# Reading the interface of a minibinder for a fungal FMN-binding domain

The starting design is a 94-residue minibinder that meets its target with its first helix, strands 4 to 6 and nearby loops. The target is a pyridoxamine 5'-phosphate oxidase Alr4036 family FMN-binding domain-containing protein from Cantharellales.

Target sequence: MSTLSLSPRWLGHLTTILSEHKKATTYALATVNTDGEFPIPRARHMVHRSILTSHPARPILISTTDVRSPKAHQLRSHPSTKGPTAEVAWWIAEEVVQFRILARVHVLPAPSHPLHSDFSFSELSQNSGGDSGPDAPETAEDWEALRIKTFNNLVPPLRASFARPKPGSLLENPADADKWPQTLPEYGKEETEEEKKQVKEALANFTLLLLEPLNVDFAELGVVPNRRTQWNFDGQKWDEVTVVP

Starting binder sequence: MKLNKKNIQAVREIFMHAFGAKSADEYKPELISIEQDGNIVKLKYKDIELEGILIDFKDEIWGYDAVLIIKFGPDILSFYINEKTGKVRVNVLQ

The two are predicted to dock like this:
């Protein structure tokens, strides 16, 4: 019995497709707002940034957000559940395929943010020691380094967007947008005190979204007959079934 | 619409700040070539070659006449352009 059989085929499909189509990185993320009398579905497009594959059976998809955004609130861990909190719908037109990925989402904001205390460094690290691939995060310091590295890899105008007023807040005077920074340097490469202040503010708002897939549905719509495959993670391994498309 | 000299210079300066220079010594927006053929805009800087689409988008409240959309890696950059004043503002899907 080989641990290599634990890596799901959907991960191979996804990584191959992304390597061949580097621009196919936008997906829809569905969340649920549970604040009111009844649950309300919400959705928006997100940008896929990277995949952690240090545990072949437990890949983690990385995206980013502003911790002040409604989606970050909707994705926060709820004390009564450890189940999935979001679903990805990922149409890749170049290959005529769709991934739907039901995920448990971990929110990793700045260490000073209250939601940081809900993040489980040990659960995601899996205590693999040095057997994981290079750059596998294990400690709080490793995860913070990954958060900062991800921020630094963003294009400068995107870094600047995290130093704006809260997303979705009222903009009474549109001309106030002229005061917002249009770009920001990387953390550690600031040249002025104003840039240091703005990068500090941006990093205080910047957040990783770590999607832990639990169920994946892969539809191949560019072939005849169409194909559809589903994977379900049972806590230790992925069960794969072929289903009607 | 055709990009005027002010618009082109503003796009060069934003792109130079965003991608071209980390320090004042490296700040050389003149090294960025921008060419327009209809609504296709090509931007070249060193080994970077990008193509964008200029869309007429008149917004009297915000004061913009067009948006230039450029895909750069996983990101979509939107340059909102005021033809008369030369003002340009950049935005990126967060």

Binder residues A18, F19, F72, V90 and V92 cover a hydrophobic stretch of the target, V155 to L158. Around it, binder D75 forms a salt bridge with target R49, and binder K87 and R89 pair with target D178.

All structures and binding effects here are computed predictions, not experimental findings. Each variant edits the template, meaning the best binder so far.

## Strand 6 and helix 1

Binder K87 pairs with target D178. Is a variant with K to H at position 87 expected to keep, gain or lose binding?

It is likely to keep it, and the template stays. Histidine only grazes D178, which suggests that this salt bridge is dispensable.

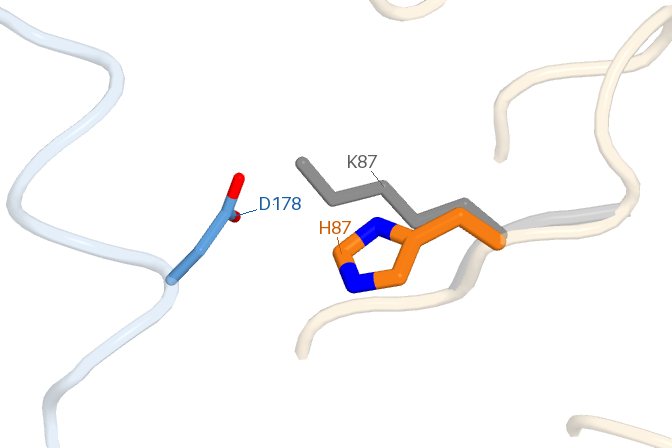
K to H at position 87 beside target D178, with the old side chain gray, the new one orange and target residues blue. Here and below, any dashes link polar atoms that lie close in one sampled model; a bond that most other predictions lack is treated as absent in the text.

In helix 1, binder F19 rests against target V155 and P156. Does F to L at position 19 make a weaker binder?

It is predicted to be equivalent, and the edit is not kept. Leucine makes no lasting contact, and binder A18 loses P156, so these contacts seem to contribute little.

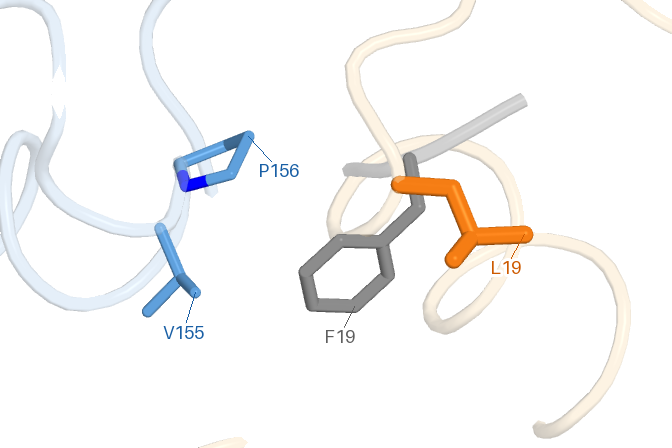
F to L at position 19, with target V155 and P156.

What is expected, relative to the template, when V replaces that same ring in the edit F to V at position 19?

Binding is likely comparable, so F19 stays. The same contacts disappear as with leucine, again suggesting that the ring is not essential.

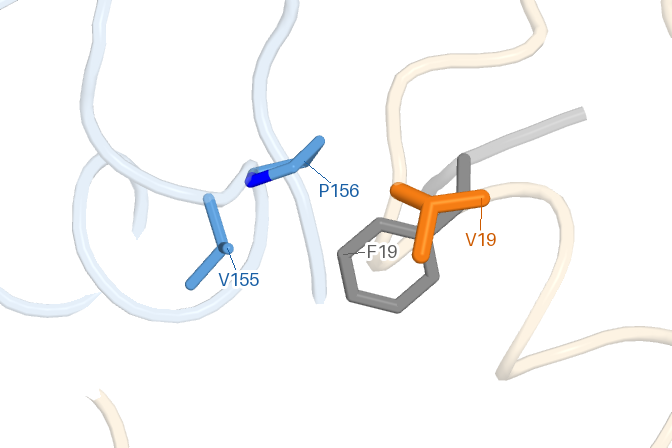
F to V at position 19, with target V155 and P156.

## Strands 4 to 6

Binder V90 lies against target P157 and Q182 and forms a backbone hydrogen bond to Q182, while binder loop residue S23 has no stable contact. How do S to D at position 23 and V to I at position 90 affect binding?

Unfavourably: predicted binding suffers, and neither edit is kept. The variant cannot be placed reliably on the target. Isoleucine may crowd the site, but either edit could be responsible.

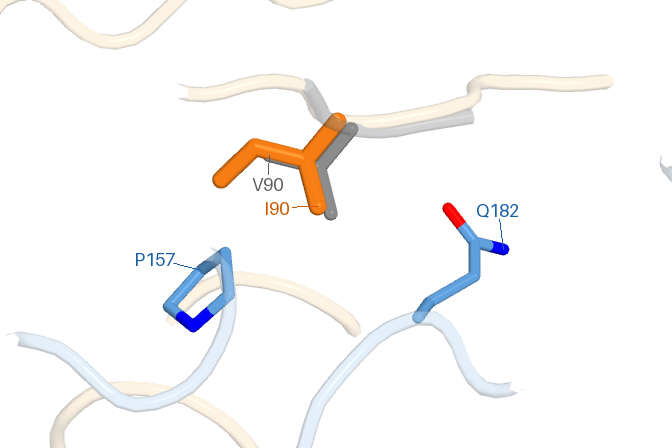
V to I at position 90, with target P157 and Q182.

On strand 4, binder K71 touches target K23 and hydrogen-bonds to its backbone. Is binding kept, gained or lost with K to R at position 71 plus V to A at position 90, beside target P157?

This variant is likely to lose binding and is set aside. Its placement is uncertain. Both larger and smaller replacements for V90 accompany losses, hinting at a close fit, although neither is tested alone.

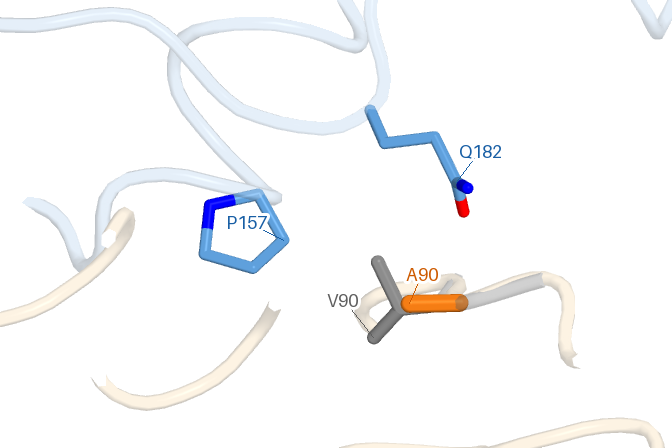
V to A at position 90, laid onto the template's pose, with target P157 and Q182.

Binder D75, on strand 5, pairs with target R49 and touches V155, while binder V92, on strand 6, contacts target V155, P157 and L158. Do D to L at position 75 and V to F at position 92 weaken the binder?

Yes, it is predicted to be weaker, and the template stands. No dependable bound arrangement emerges. Leucine cannot form the salt bridge and phenylalanine may be too bulky, but their effects cannot be separated.

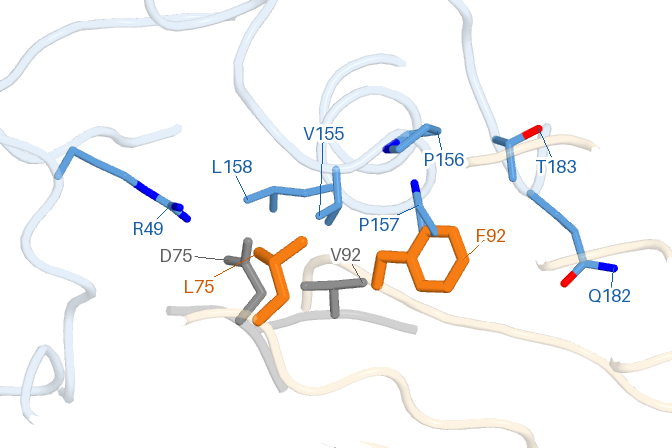
D to L at position 75 and V to F at position 92, laid onto the template's pose, near target R49 and V155 to L158.

## Around the target's hydrophobic stretch

Binder F19 meets target V155 and P156, and binder K71 meets target K23. How does a variant with F to M at position 19 and K to Y at position 71 compare with the template?

Its binding is likely comparable, and neither edit is adopted. Methionine finds no steady partner, while tyrosine lies against K23 without the hydrogen bond, which therefore appears optional.

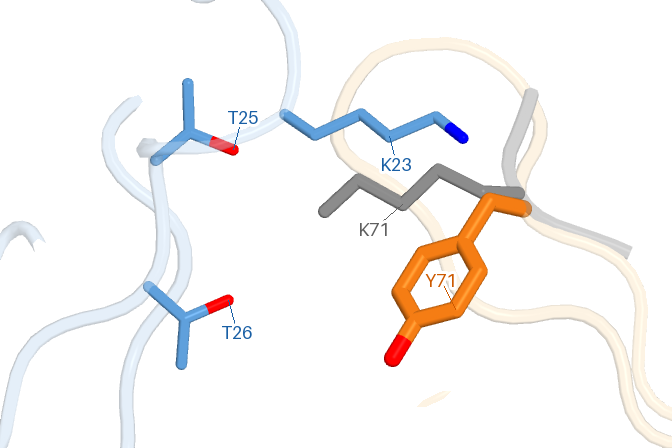
K to Y at position 71, with target K23, T25 and T26.

In helix 1, binder A18 touches target P156. How would you characterise the effect of A to M at position 18?

It is favourable: predicted binding improves, and this variant becomes the template. Methionine reaches across target V155, P156 and P157, probably burying more nonpolar surface with its long, flexible side chain. Binder H17 also gains contact with target P156, and binder P74 with target V47.

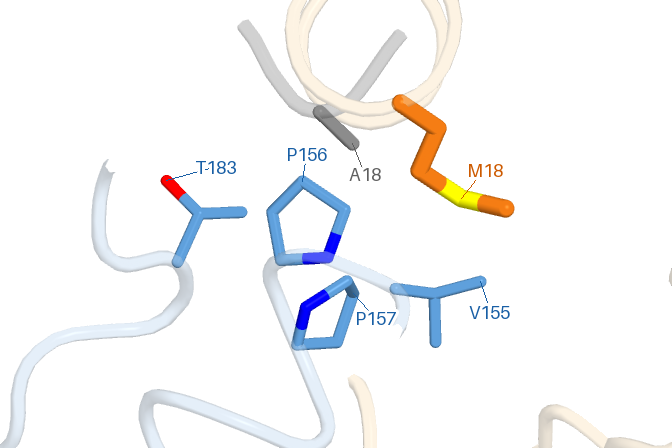
A to M at position 18, with target V155, P156, P157 and T183.

Binder V92 now sits against target P157 and L158. Should V to W at position 92 keep, gain or lose binding?

A large loss is predicted, so valine stays. The variant has no reliable placement. Tryptophan probably overfills a snug site, which would also fit the earlier loss involving phenylalanine.

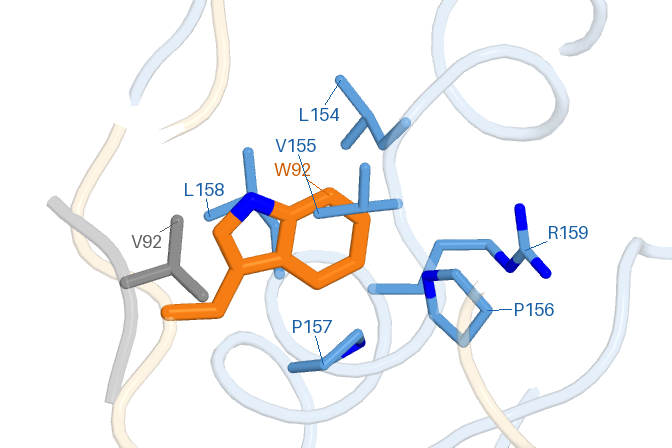
V to W at position 92, laid onto the template's pose, with target L154 to R159.

## The flanking loops

Binder P74 rests on target T25 and V47. Does P to E at position 74 make a weaker binder?

No, predicted binding is about equal, and proline remains. Glutamate lies against target R49 and forms a salt bridge with it, perhaps just offsetting the lost proline contacts.

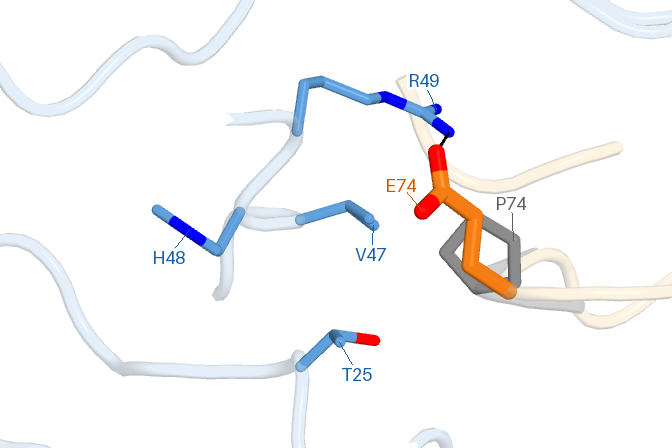
P to E at position 74, with target T25, V47, H48 and R49.

Binder W62 lies against target L171 and P174. What is expected of W to Y at position 62, relative to the template?

Binding is likely comparable, leaving the template unchanged. Tyrosine keeps both contacts, and binder L93 gains one with target V47. A smaller aromatic ring seems sufficient.

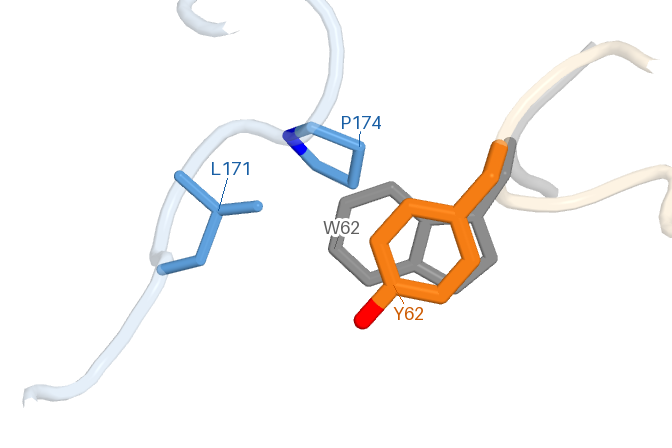
W to Y at position 62, with target L171 and P174.

Binder P74 contacts target T25 and V47, while binder L93 only brushes target H45, V47, R49 and L158. What effect do P to L at position 74 and L to A at position 93 have?

Predicted binding suffers, and both edits are dropped. The bound arrangement is uncertain. Losing proline's rigidity or leucine's nonpolar bulk could each contribute.

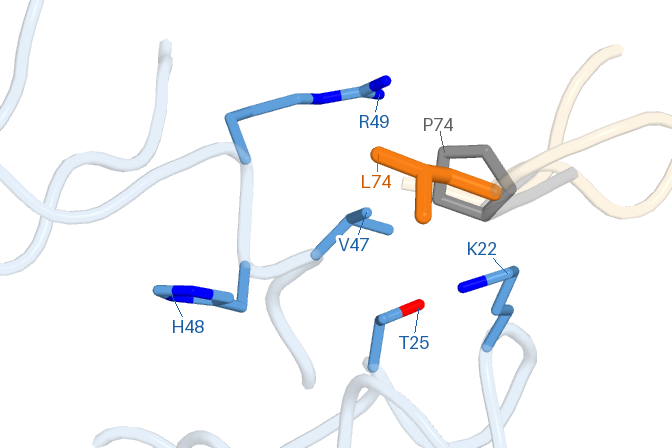
P to L at position 74, with target K22, T25 and V47 to R49.

## Helix 1 and the loop after strand 4

Binder H17 touches target P156 and T183, while binder loop residue L3 has no regular partner. Is binding kept, gained or lost with L to I at position 3 and H to M at position 17?

It is likely gained, and both edits enter the template. Binder I3 makes no steady contact and M17 retains only target T183. Binder L77 now meets target P157, and binder R89 hydrogen-bonds to the backbone of target A177, but binder M18 loses its packing. The interface may have settled differently, and neither edit can take sole credit.

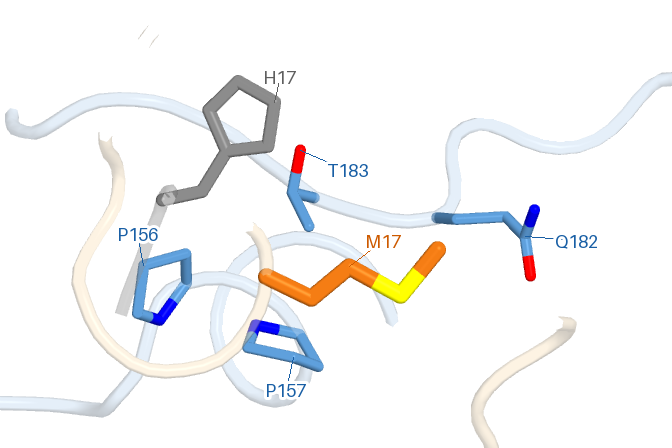
H to M at position 17, with target P156, P157, Q182 and T183.

Binder G73 grazes target K23 and T25, and binder P74 sits on target T25 and V47. Do G to D at position 73 and P to F at position 74 weaken the binder?

Yes, weaker binding is predicted, and neither is retained. Aspartate only skims K23, phenylalanine meets target T25 and R49, and binder I61 gains target P174. Replacing glycine and proline together may strain the turn despite these contacts.

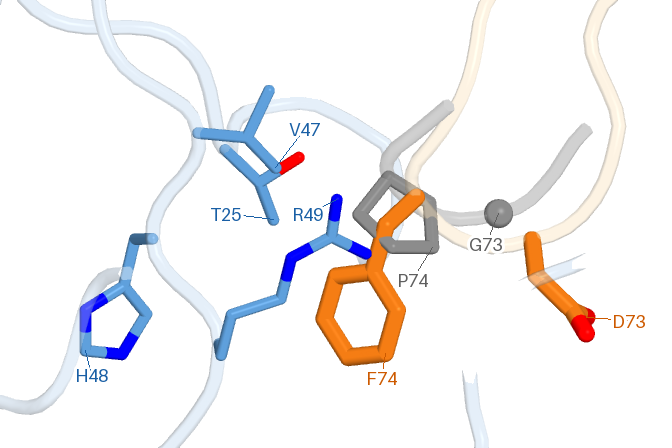
G to D at position 73 and P to F at position 74, with target T25 and V47 to R49.

## Outside the contact surface

Binder P29, in a loop, and I48, on strand 3, make no stable target contact. How does a variant with P to D at position 29 and I to K at position 48 compare with the template?

Binding is likely improved, and it becomes the template. Neither new side chain engages the target, although binder M18 regains target V155. Any benefit is presumably indirect and cannot be assigned to one edit.

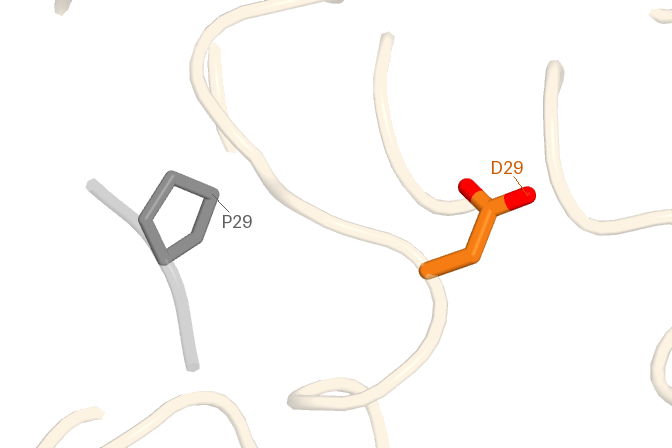
P to D at position 29, with the old binder laid onto the new pose and no target residue close enough to draw.

Binder L31, in a loop, and I76, on strand 5, also lack steady target partners. How would you characterise L to E at position 31 with I to Q at position 76?

The pair is favourable: modelled binding improves, and both are carried forward. Neither polar replacement makes a lasting target contact, so the contacts do not explain the gain.

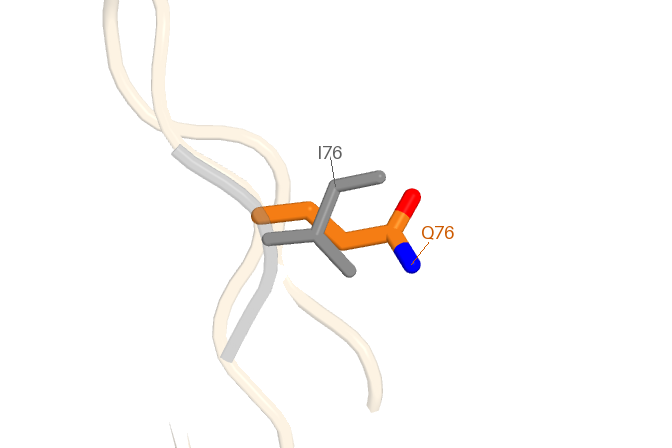
I to Q at position 76, with no target residue close enough to draw.

## Strand 6 and the adjoining loop

Binder R89 pairs with target D178, and binder L93 now rests on target V47. Is a variant with R to E at position 89 and L to A at position 93 expected to keep, gain or lose binding?

It is likely to lose a great deal, and the template stands. Glutamate touches target Q182 but brings a negative charge close to D178, while alanine loses V47 and merely brushes target L158. Repulsion and lost packing are both plausible causes, and neither is isolated.

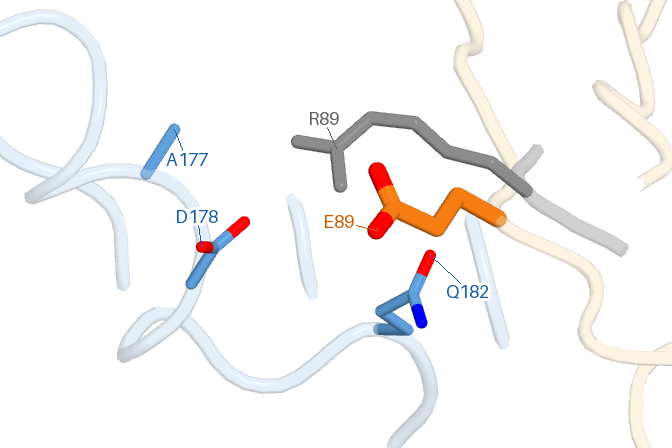
R to E at position 89, with target A177, D178 and Q182.

## The whole interface

The best design is the template that gained E31 and Q76, and it also carries I3, M17, M18, D29 and K48. It is predicted to bind far better than the start, with a confidently modelled interface.

Final binder sequence: MKINKKNIQAVREIFMMMFGAKSADEYKDEEISIEQDGNIVKLKYKDKELEGILIDFKDEIWGYDAVLIIKFGPDQLSFYINEKTGKVRVNVLQ

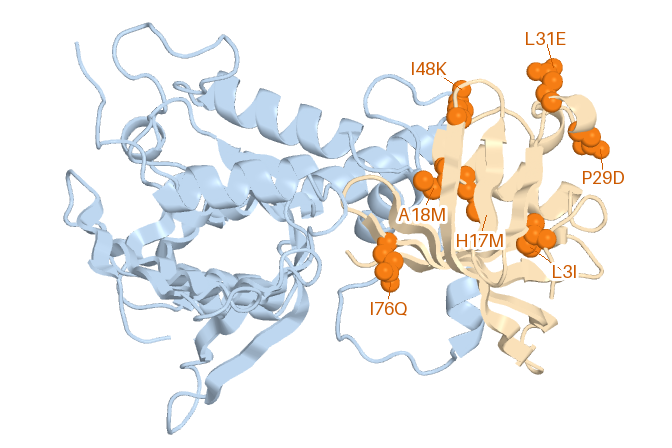
The final complex, with the target pale blue, the binder pale orange and side chains that differ from the start as orange spheres.

The predictions favour nonpolar cover for target V155 to L158, supplied by binder M18, F72, L77, V90 and V92. Methionine does better than alanine at position 18, whereas compact valine appears to suit positions 90 and 92. Binder V90 also hydrogen-bonds through its backbone to target Q182, and binder M17 rests on target T183.

Around this centre, the favoured design pairs acidic binder D75 with target R49 and basic binder R89 with target D178. Binder P74 and L93 cover target V47, binder Q94 hydrogen-bonds to target S161, and an aromatic ring at binder position 62 meets target P174. Binder positions 19, 71 and 87 tolerate some substitution, and paired polar replacements outside the contact surface improve predicted binding.

The clearest thing to avoid is a bulky aromatic at binder position 92. With less certainty, because the edits come in pairs, the predictions also disfavour removing the charge at 75, reversing it at 89, resizing V90, trimming L93 or replacing G73 and P74 together.